# Substitutions in a minibinder against a Helicobacteraceae phosphoribosyltransferase domain-containing protein

The binder covered a surface formed mainly by one target helix, the loop after it and the end of a neighbouring helix, where aliphatic side chains lay among charged and polar ones. The target was a phosphoribosyltransferase domain-containing protein from Helicobacteraceae, and the binder was a helical minibinder of 65 residues. All structures and outcomes described here were computed, and none was measured.

Target sequence: MQYYSYEMFKEDMKELILKIDFNPDGIVAISRGGLTMAHFLGIALDLRMVYSINAASFFNKVQQEVRISNIPELYGNQRVLIVDEIIDSGTSITKVKNILQEINSNIDFKTASIFYKPTATFKPDFFLRETKDWVDFFWEVDIVKEIRERNL

Starting binder sequence: NTKPSQNLSKAKIAILQEFLGKALQRSREGGSDEIDNEIISLSEQLAAQLKALAEALRQARKEAQ

Structure prediction before any mutation:
Amino acid sequence: MQYYSYEMFKEDMKELILKIDFNPDGIVAISRGGLTMAHFLGIALDLRMVYSINAASFFNKVQQEVRISNIPELYGNQRVLIVDEIIDSGTSITKVKNILQEINSNIDFKTASIFYKPTATFKPDFFLRETKDWVDFFWEVDIVKEIRERNL
Amino acid sequence: NTKPSQNLSKAKIAILQEFLGKALQRSREGGSDEIDNEIISLSEQLAAQLKALAEALRQARKEAQ
Repeated sequence: MQYYSYEMFKEDMKELILKIDFNPDGIVAISRGGLTMAHFLGIALDLRMVYSINAASFFNKVQQEVRISNIPELYGNQRVLIVDEIIDSGTSITKVKNILQEINSNIDFKTASIFYKPTATFKPDFFLRETKDWVDFFWEVDIVKEIRERNL
Repeated sequence: NTKPSQNLSKAKIAILQEFLGKALQRSREGGSDEIDNEIISLSEQLAAQLKALAEALRQARKEAQ
């Protein structure tokens, strides 16, 4: 288990930008985890076309299911970066990329994450860190800790 | 109206300048082969990005004429 701080995130986004080589003209965040990345990258690259898509994981008795909703309409994009904070199983990003590619056959989609678990069935085109452990992202745990510890 | 290729190159240039400045400062505080190699690598990456930006700007001027 590791804490992922804002300072680490700032440095990591710089490193990620240095890795990107296909000149994205749009970003799709897999919400919620990808939203912080997409916001930062959109500002850093001066890209106004920042979209989101929902991917929600549910467990049943047999298998994990992922449901996709709120599929964005992409307006004139040619090169789109799909982002998520971590690629755990790879199921969500695989489904998202497939759906977006099916709808938009002429768009070049590439994928990025901060963390990649080597056991995932999908390897992102760009990533910064491998992990086997849980990651506590500052944007998730900082606010939750403060709210729950206040005993309101 | 800046093209995405110019935006990406400009962002990379700014980041490489920052990383190079930090590496140069660490070299002044106590050098090593690892720091020297980092400075060389960052310098090469920065030169490549400056070249790419210059070429993009030249092309943009040609298209405006």

In the starting complex, the binder's first helix formed the interface. At its N-terminal end, binder Pro4 rested on target Asp25, and binder Leu8 on target Ile20, Asn23 and Leu45. In the middle, binder Lys12, Ile15, Leu16 and Phe19 gathered around target Leu18. Binder Glu18 and Lys22 formed salt bridges with target Lys14 and Glu11, respectively. Each step was made from the best design so far and compared with it.

## The middle and N-terminal end of the first helix

Step 1 introduced K12Y, and the binder was predicted to end up binding far worse. Binder Lys12 had lain against target Ile17 and Leu18 while hydrogen bonding to the backbone of target Ile20. With tyrosine, the binder could not be placed on the target with confidence. Lysine offers a flexible hydrocarbon stem with a hydrogen-bond donor at its tip, an arrangement that a rigid ring probably could not reproduce.

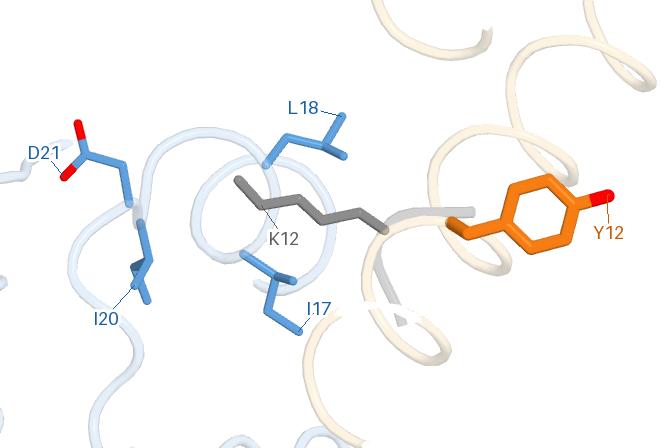
K12Y is shown with the variant laid onto the earlier pose, the old side chain in gray, the new one in orange, and target Ile17, Leu18, Ile20 and Asp21 in blue. Throughout, dashed lines are the polar contacts of just the one model drawn; the description keeps to bonds found in a majority of the models.

The L8M variant of step 2 was predicted to bind more strongly. Binder Met8 kept the leucine's contacts with target Ile20, Asn23 and Leu45 and also reached target Pro24. The longer, unbranched side chain may have followed the contour of this loop more closely. The gain came despite the loss of the salt bridge between binder Lys22 and target Glu11, and L8M was carried forward.

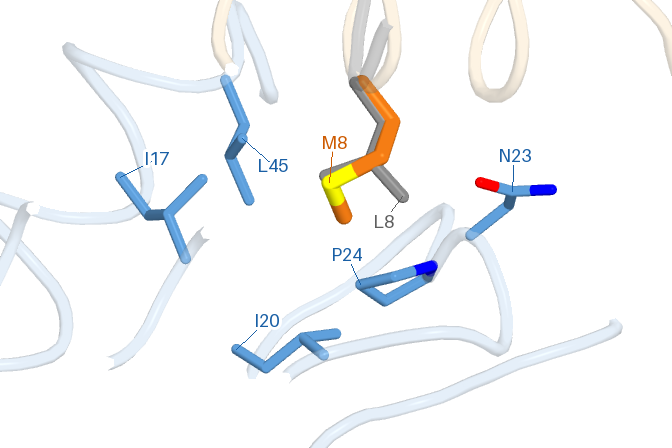
L8M is shown with target Ile17, Ile20, Asn23, Pro24 and Leu45.

Following Q25E and K62E in step 3, the target was expected to be bound about as well as by the best design so far. Binder position 25, in the first helix, and position 62, in the second, made no lasting contact with the target before or after. The added negative charge was presumably too remote to matter, and the pair was not retained.

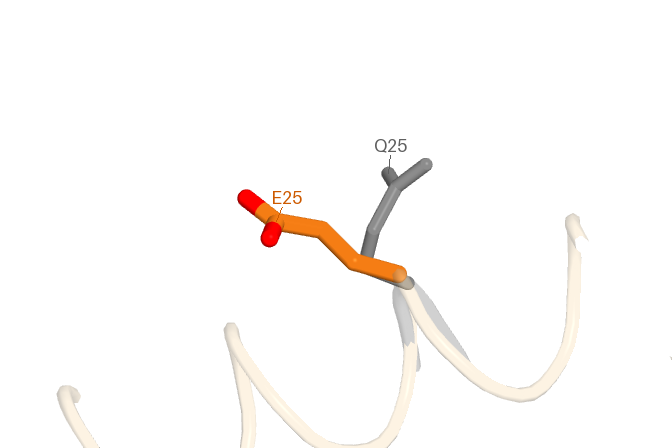
Q25E is shown, with no target residue near enough to be drawn.

In step 4, the model suggested that P4L with S5T left affinity about where it was. Binder Leu4 kept the proline's contact with target Asp25 and added target Asn23. Binder Thr5 hydrogen bonded to that same asparagine, which the serine had only grazed. Binder Met8, however, lost contact with target Ile20, so gains and losses may have cancelled. Neither substitution was kept.

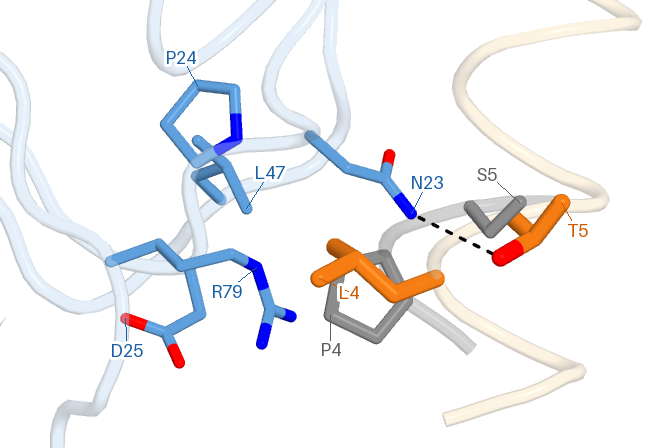
P4L and S5T are shown with target Asn23, Pro24, Asp25, Leu47 and Arg79.

## The face against target Lys14, Ile17 and Leu18

As for L16P, in step 5, the binder ended up with far worse predicted binding. Binder Leu16 had rested on target Leu18, whereas the proline variant had no reliable bound position. Proline lacks the amide hydrogen needed within a helix, so it probably distorted the binding helix as well as removing a hydrophobic contact.

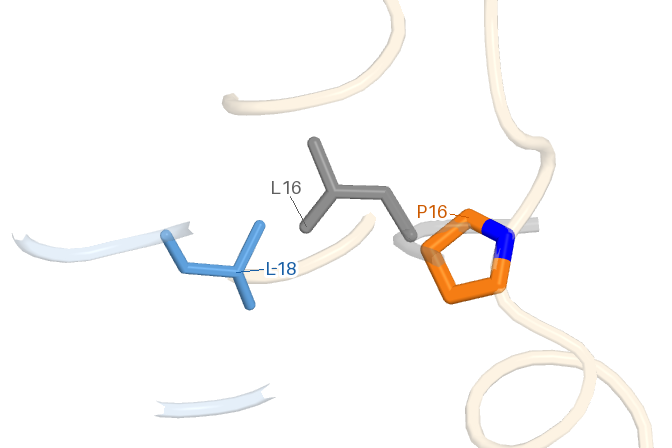
L16P is shown on the earlier pose beside target Leu18.

The K12I variant of step 6 was computed to bind far less strongly. No dependable complex was obtained. Isoleucine is hydrophobic enough to suit target Ile17 and Leu18, but it is short and branched, and its side chain cannot donate the lysine's hydrogen bond to the backbone of target Ile20. Hydrophobicity alone thus appeared insufficient at binder position 12.

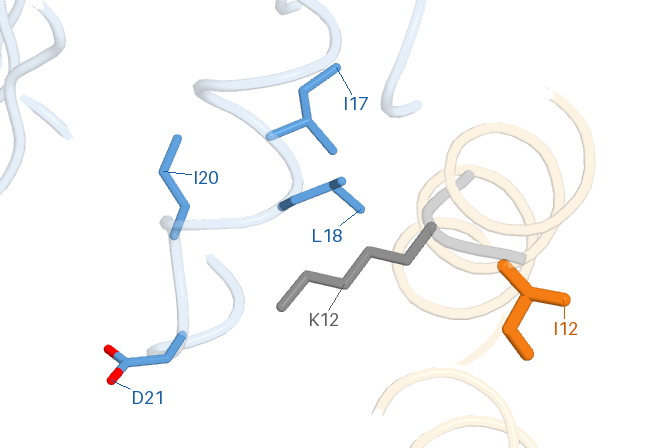
K12I is shown on the earlier pose with target Ile17, Leu18, Ile20 and Asp21.

Following L16P and E18N in step 7, the target was predicted to be bound far worse than by the best design so far. The binder's placement was again uncertain. Asparagine lacks the charge with which binder Glu18 had paired with target Lys14, but L16P alone had already caused a large loss, so the step revealed little about E18N.

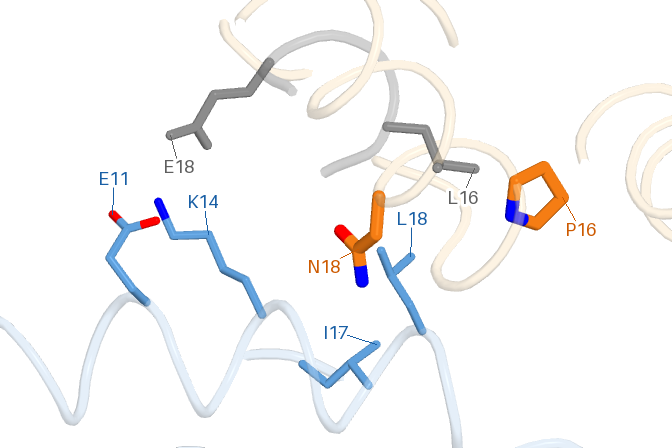
E18N and L16P are shown on the earlier pose with target Glu11, Lys14, Ile17 and Leu18.

For step 8, the model suggested that A11F left affinity much lower than before. Binder Ala11 had only brushed target Ile17, Ala44 and Leu45, and the phenylalanine pressed against the first two. The salt bridge from binder Lys22 to target Glu11 returned, but binder Pro4 lost target Asp25, and binder Met8 lost target Ile20 and Asn23. The ring probably acted as a wedge, lifting the N-terminal end of the helix off the target loop.

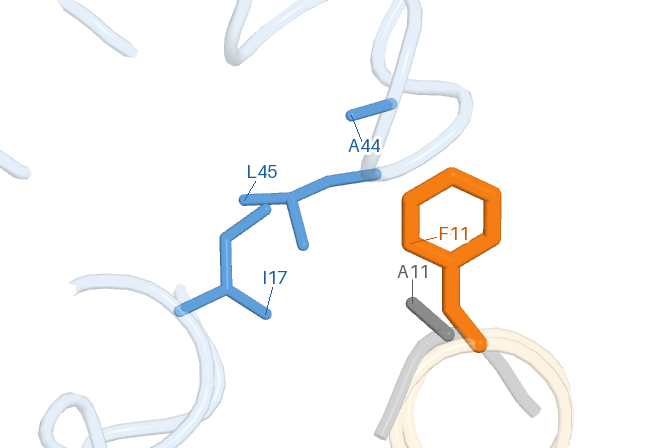
A11F is shown with target Ile17, Ala44 and Leu45.

With F19E, in step 9, the binder was predicted to end up binding worse. Binder Phe19 had covered target Lys14, Glu15 and Leu18. Glutamate gave up that packing and brought a negative charge close to target Glu11. The adjacent binder Glu18 no longer lay near Glu11, but it also stopped packing against Lys14. Lost nonpolar contact and charge repulsion could both have contributed.

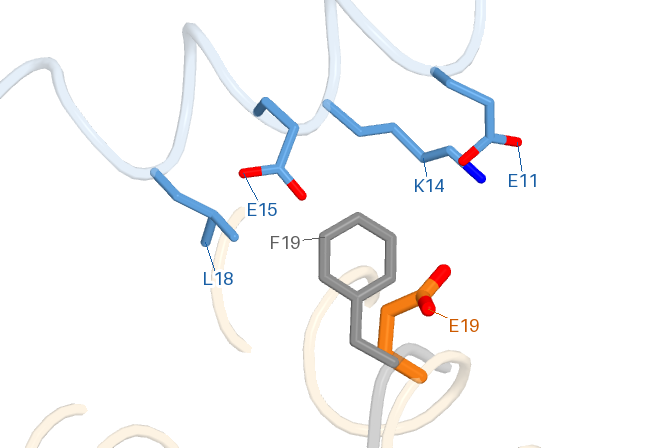
F19E is shown with target Glu11, Lys14, Glu15 and Leu18.

The variant of step 10, carrying K12L and I15Q, was expected to bind far less strongly. Binder Lys12 and Ile15 had both contacted target Ile17 and Leu18, with Ile15 also reaching target Lys14, and no trustworthy bound arrangement remained without them. One substitution removed a hydrogen-bond donor and the other put a polar amide on a nonpolar patch, but their effects could not be separated here. The best design so far still carried L8M alone.

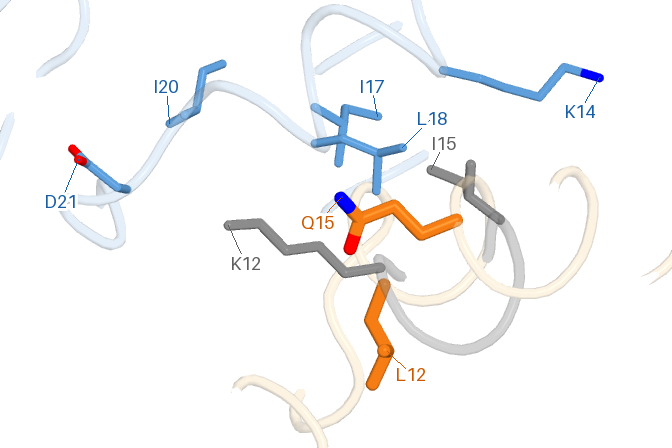
K12L and I15Q are shown on the earlier pose with target Lys14, Ile17, Leu18, Ile20 and Asp21.

## The edges near target Asn23 and Glu11

Following S5I and E55A in step 11, the target was predicted to be bound better than by the best design so far. Binder Ile5 settled against target Asn23, which the serine had scarcely reached, while position 55 in the binder's second helix had no persistent target contact in either form. The added packing was a plausible cause, although neither substitution was tested alone. Both were carried forward.

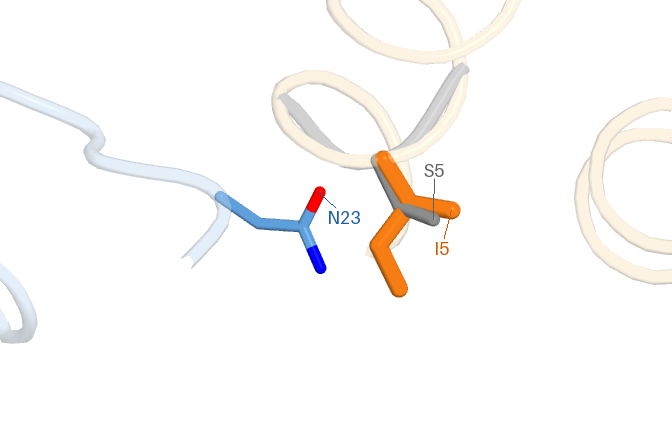
S5I is shown beside target Asn23.

In step 12, the model suggested that I15V with E18I left affinity lower than before. Binder Val15 still met target Lys14, Ile17 and Leu18, though with a smaller side chain. Binder Ile18 only skimmed Lys14, where the glutamate had both packed and formed a salt bridge. Either change could have been responsible, and the return of the bridge between binder Lys22 and target Glu11 did not compensate.

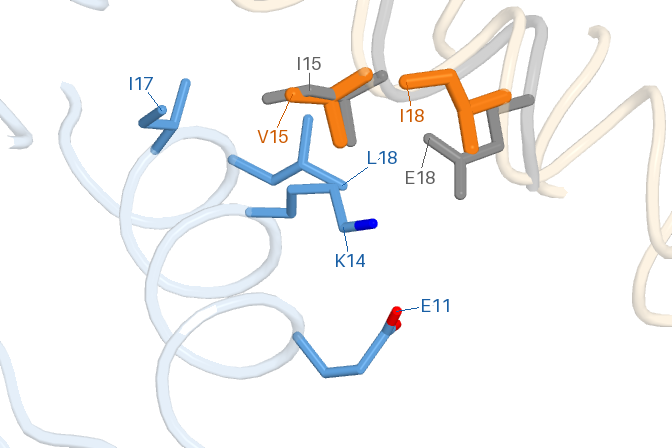
I15V and E18I are shown with target Glu11, Lys14, Ile17 and Leu18.

As for A11V with F19E, in step 13, the binder ended up with far worse computed binding. Binder Val11 made fuller contact with target Ile17 and Leu45 than alanine had, while binder Glu19 again lost the ring's packing and approached target Glu11. Binder Ile5 lost its packing against target Asn23, and binder Met8 against target Ile20. The decline exceeded that of F19E alone on an earlier design, consistent with a further cost from bulk at position 11.

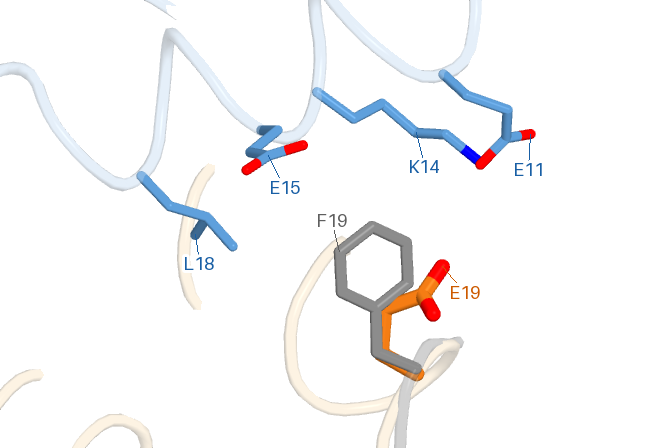
The F19E substitution of this pair is shown with target Glu11, Lys14, Glu15 and Leu18.

## The second helix and the binding face of the first

The N37D variant of step 14 was predicted to bind about as strongly as the best design so far. Binder position 37 lay in the second helix, where neither asparagine nor aspartate engaged the target consistently. A new charge of similar shape appeared to be tolerated there, but it was not retained.

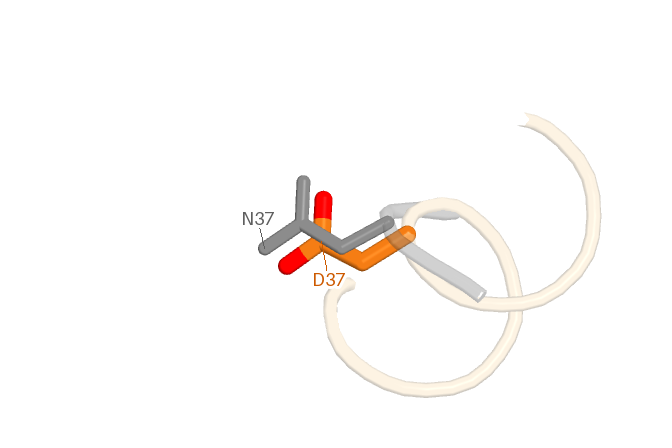
N37D is shown, with no target residue within drawing distance.

Following E18L in step 15, the target was expected to be bound worse than by the best design so far. Binder Leu18 made only glancing contact with target Lys14, in place of the glutamate's packing and salt bridge. This single substitution suggested that pairing with Lys14 outweighed any repulsion between binder Glu18 and target Glu11, in agreement with step 12.

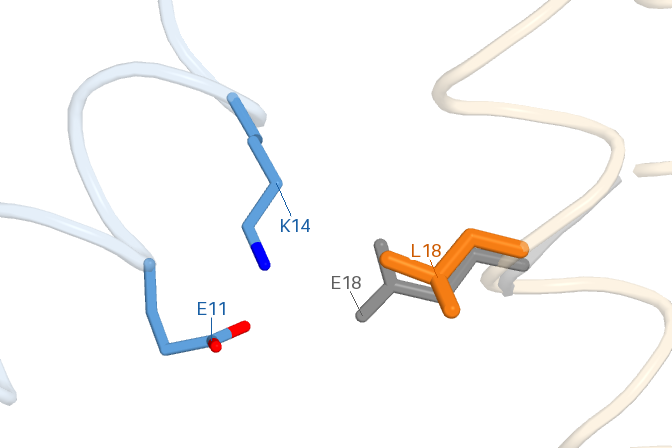
E18L is shown with target Glu11 and Lys14.

For step 16, the model suggested that M8L left affinity much lower than before. Binder Met8 had contacted target Ile20, Asn23, Pro24 and Leu45, whereas the restored leucine held no stable contact. Binder Asn7 also lost its hydrogen bond to the backbone of target Leu45. The direction agreed with step 2, but leucine had packed here in the starting design, and the contacts did not explain why it now failed to.

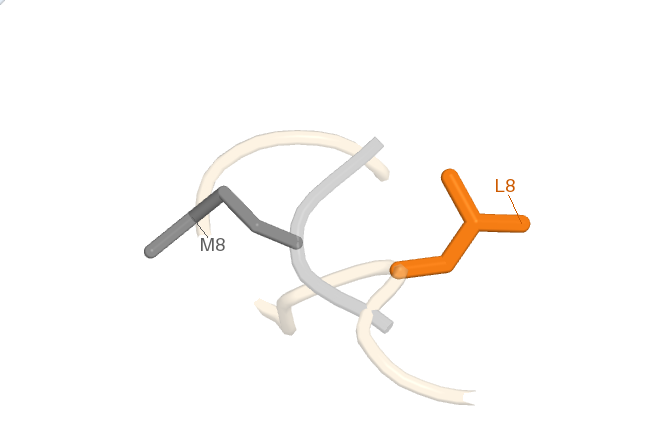
M8L is shown with the old binder laid onto the new pose and no target residue near enough to be drawn.

With K12L alone, in step 17, the binder was predicted to end up binding far worse. It could not be positioned reliably, so K12L did not need the I15Q of step 10 to cause a large loss. Like tyrosine and isoleucine, leucine probably could not both lie along target Ile17 and Leu18 and hydrogen bond to the backbone of target Ile20.

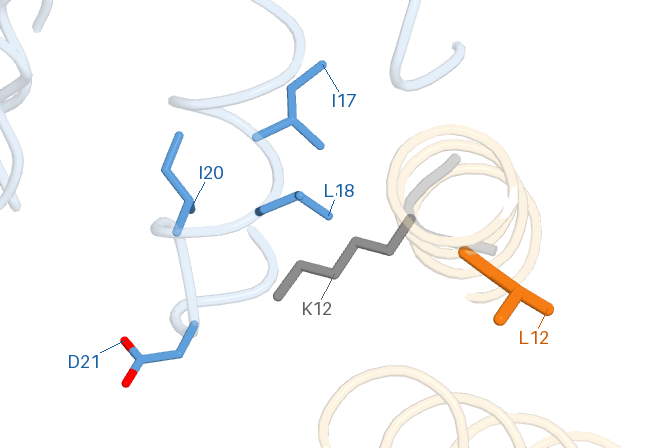
K12L is shown on the earlier pose with target Ile17, Leu18, Ile20 and Asp21.

The L50K variant of step 18 was computed to bind more strongly. Binder position 50, in the second helix, made no sustained target contact as either residue. The salt bridge between binder Lys22 and target Glu11 reappeared, but it had also done so in poorer variants, so the contacts did not account for the gain. An indirect effect of charge or helix packing was possible. L50K was kept.

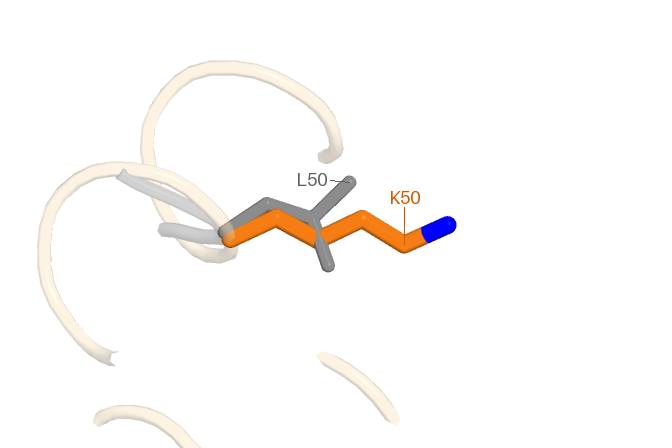
L50K is shown, with no target residue close enough to appear.

## The interface as a whole

The best design overall carried S5I, L8M, L50K and E55A. It was predicted to bind far better than the starting design, and its interface was modelled with confidence.

Final binder sequence: NTKPIQNMSKAKIAILQEFLGKALQRSREGGSDEIDNEIISLSEQLAAQKKALAAALRQARKEAQ

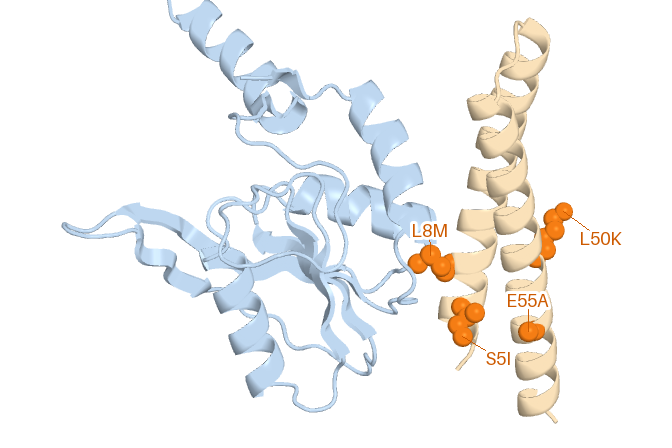
The whole final complex is shown with the target in pale blue, the binder in pale orange and the side chains that differ from the start as orange spheres.

The predictions favored a single binding helix laid across target Ile17 and Leu18. At binder position 12 they favored lysine, which combined packing with a hydrogen bond to the backbone of target Ile20, and all three replacements fared far worse. They preferred methionine to leucine at position 8, against the target loop, and a small alanine at position 11. Around target Leu18 they favored nonpolar side chains, namely binder Ile15, Leu16 and Phe19, although position 15 was never varied alone and position 16 was changed only to proline. At the charged edge, they favored glutamate at binder position 18, opposite target Lys14.

Binder Ile5 may have helped beside target Asn23, and the second helix tolerated the substitutions tried, with Lys50 improving predicted binding. The changes to avoid, according to the predictions, were replacement of binder Lys12, bulk at position 11, proline in the middle of the binding helix, an aliphatic residue at position 18 and an acidic one at position 19.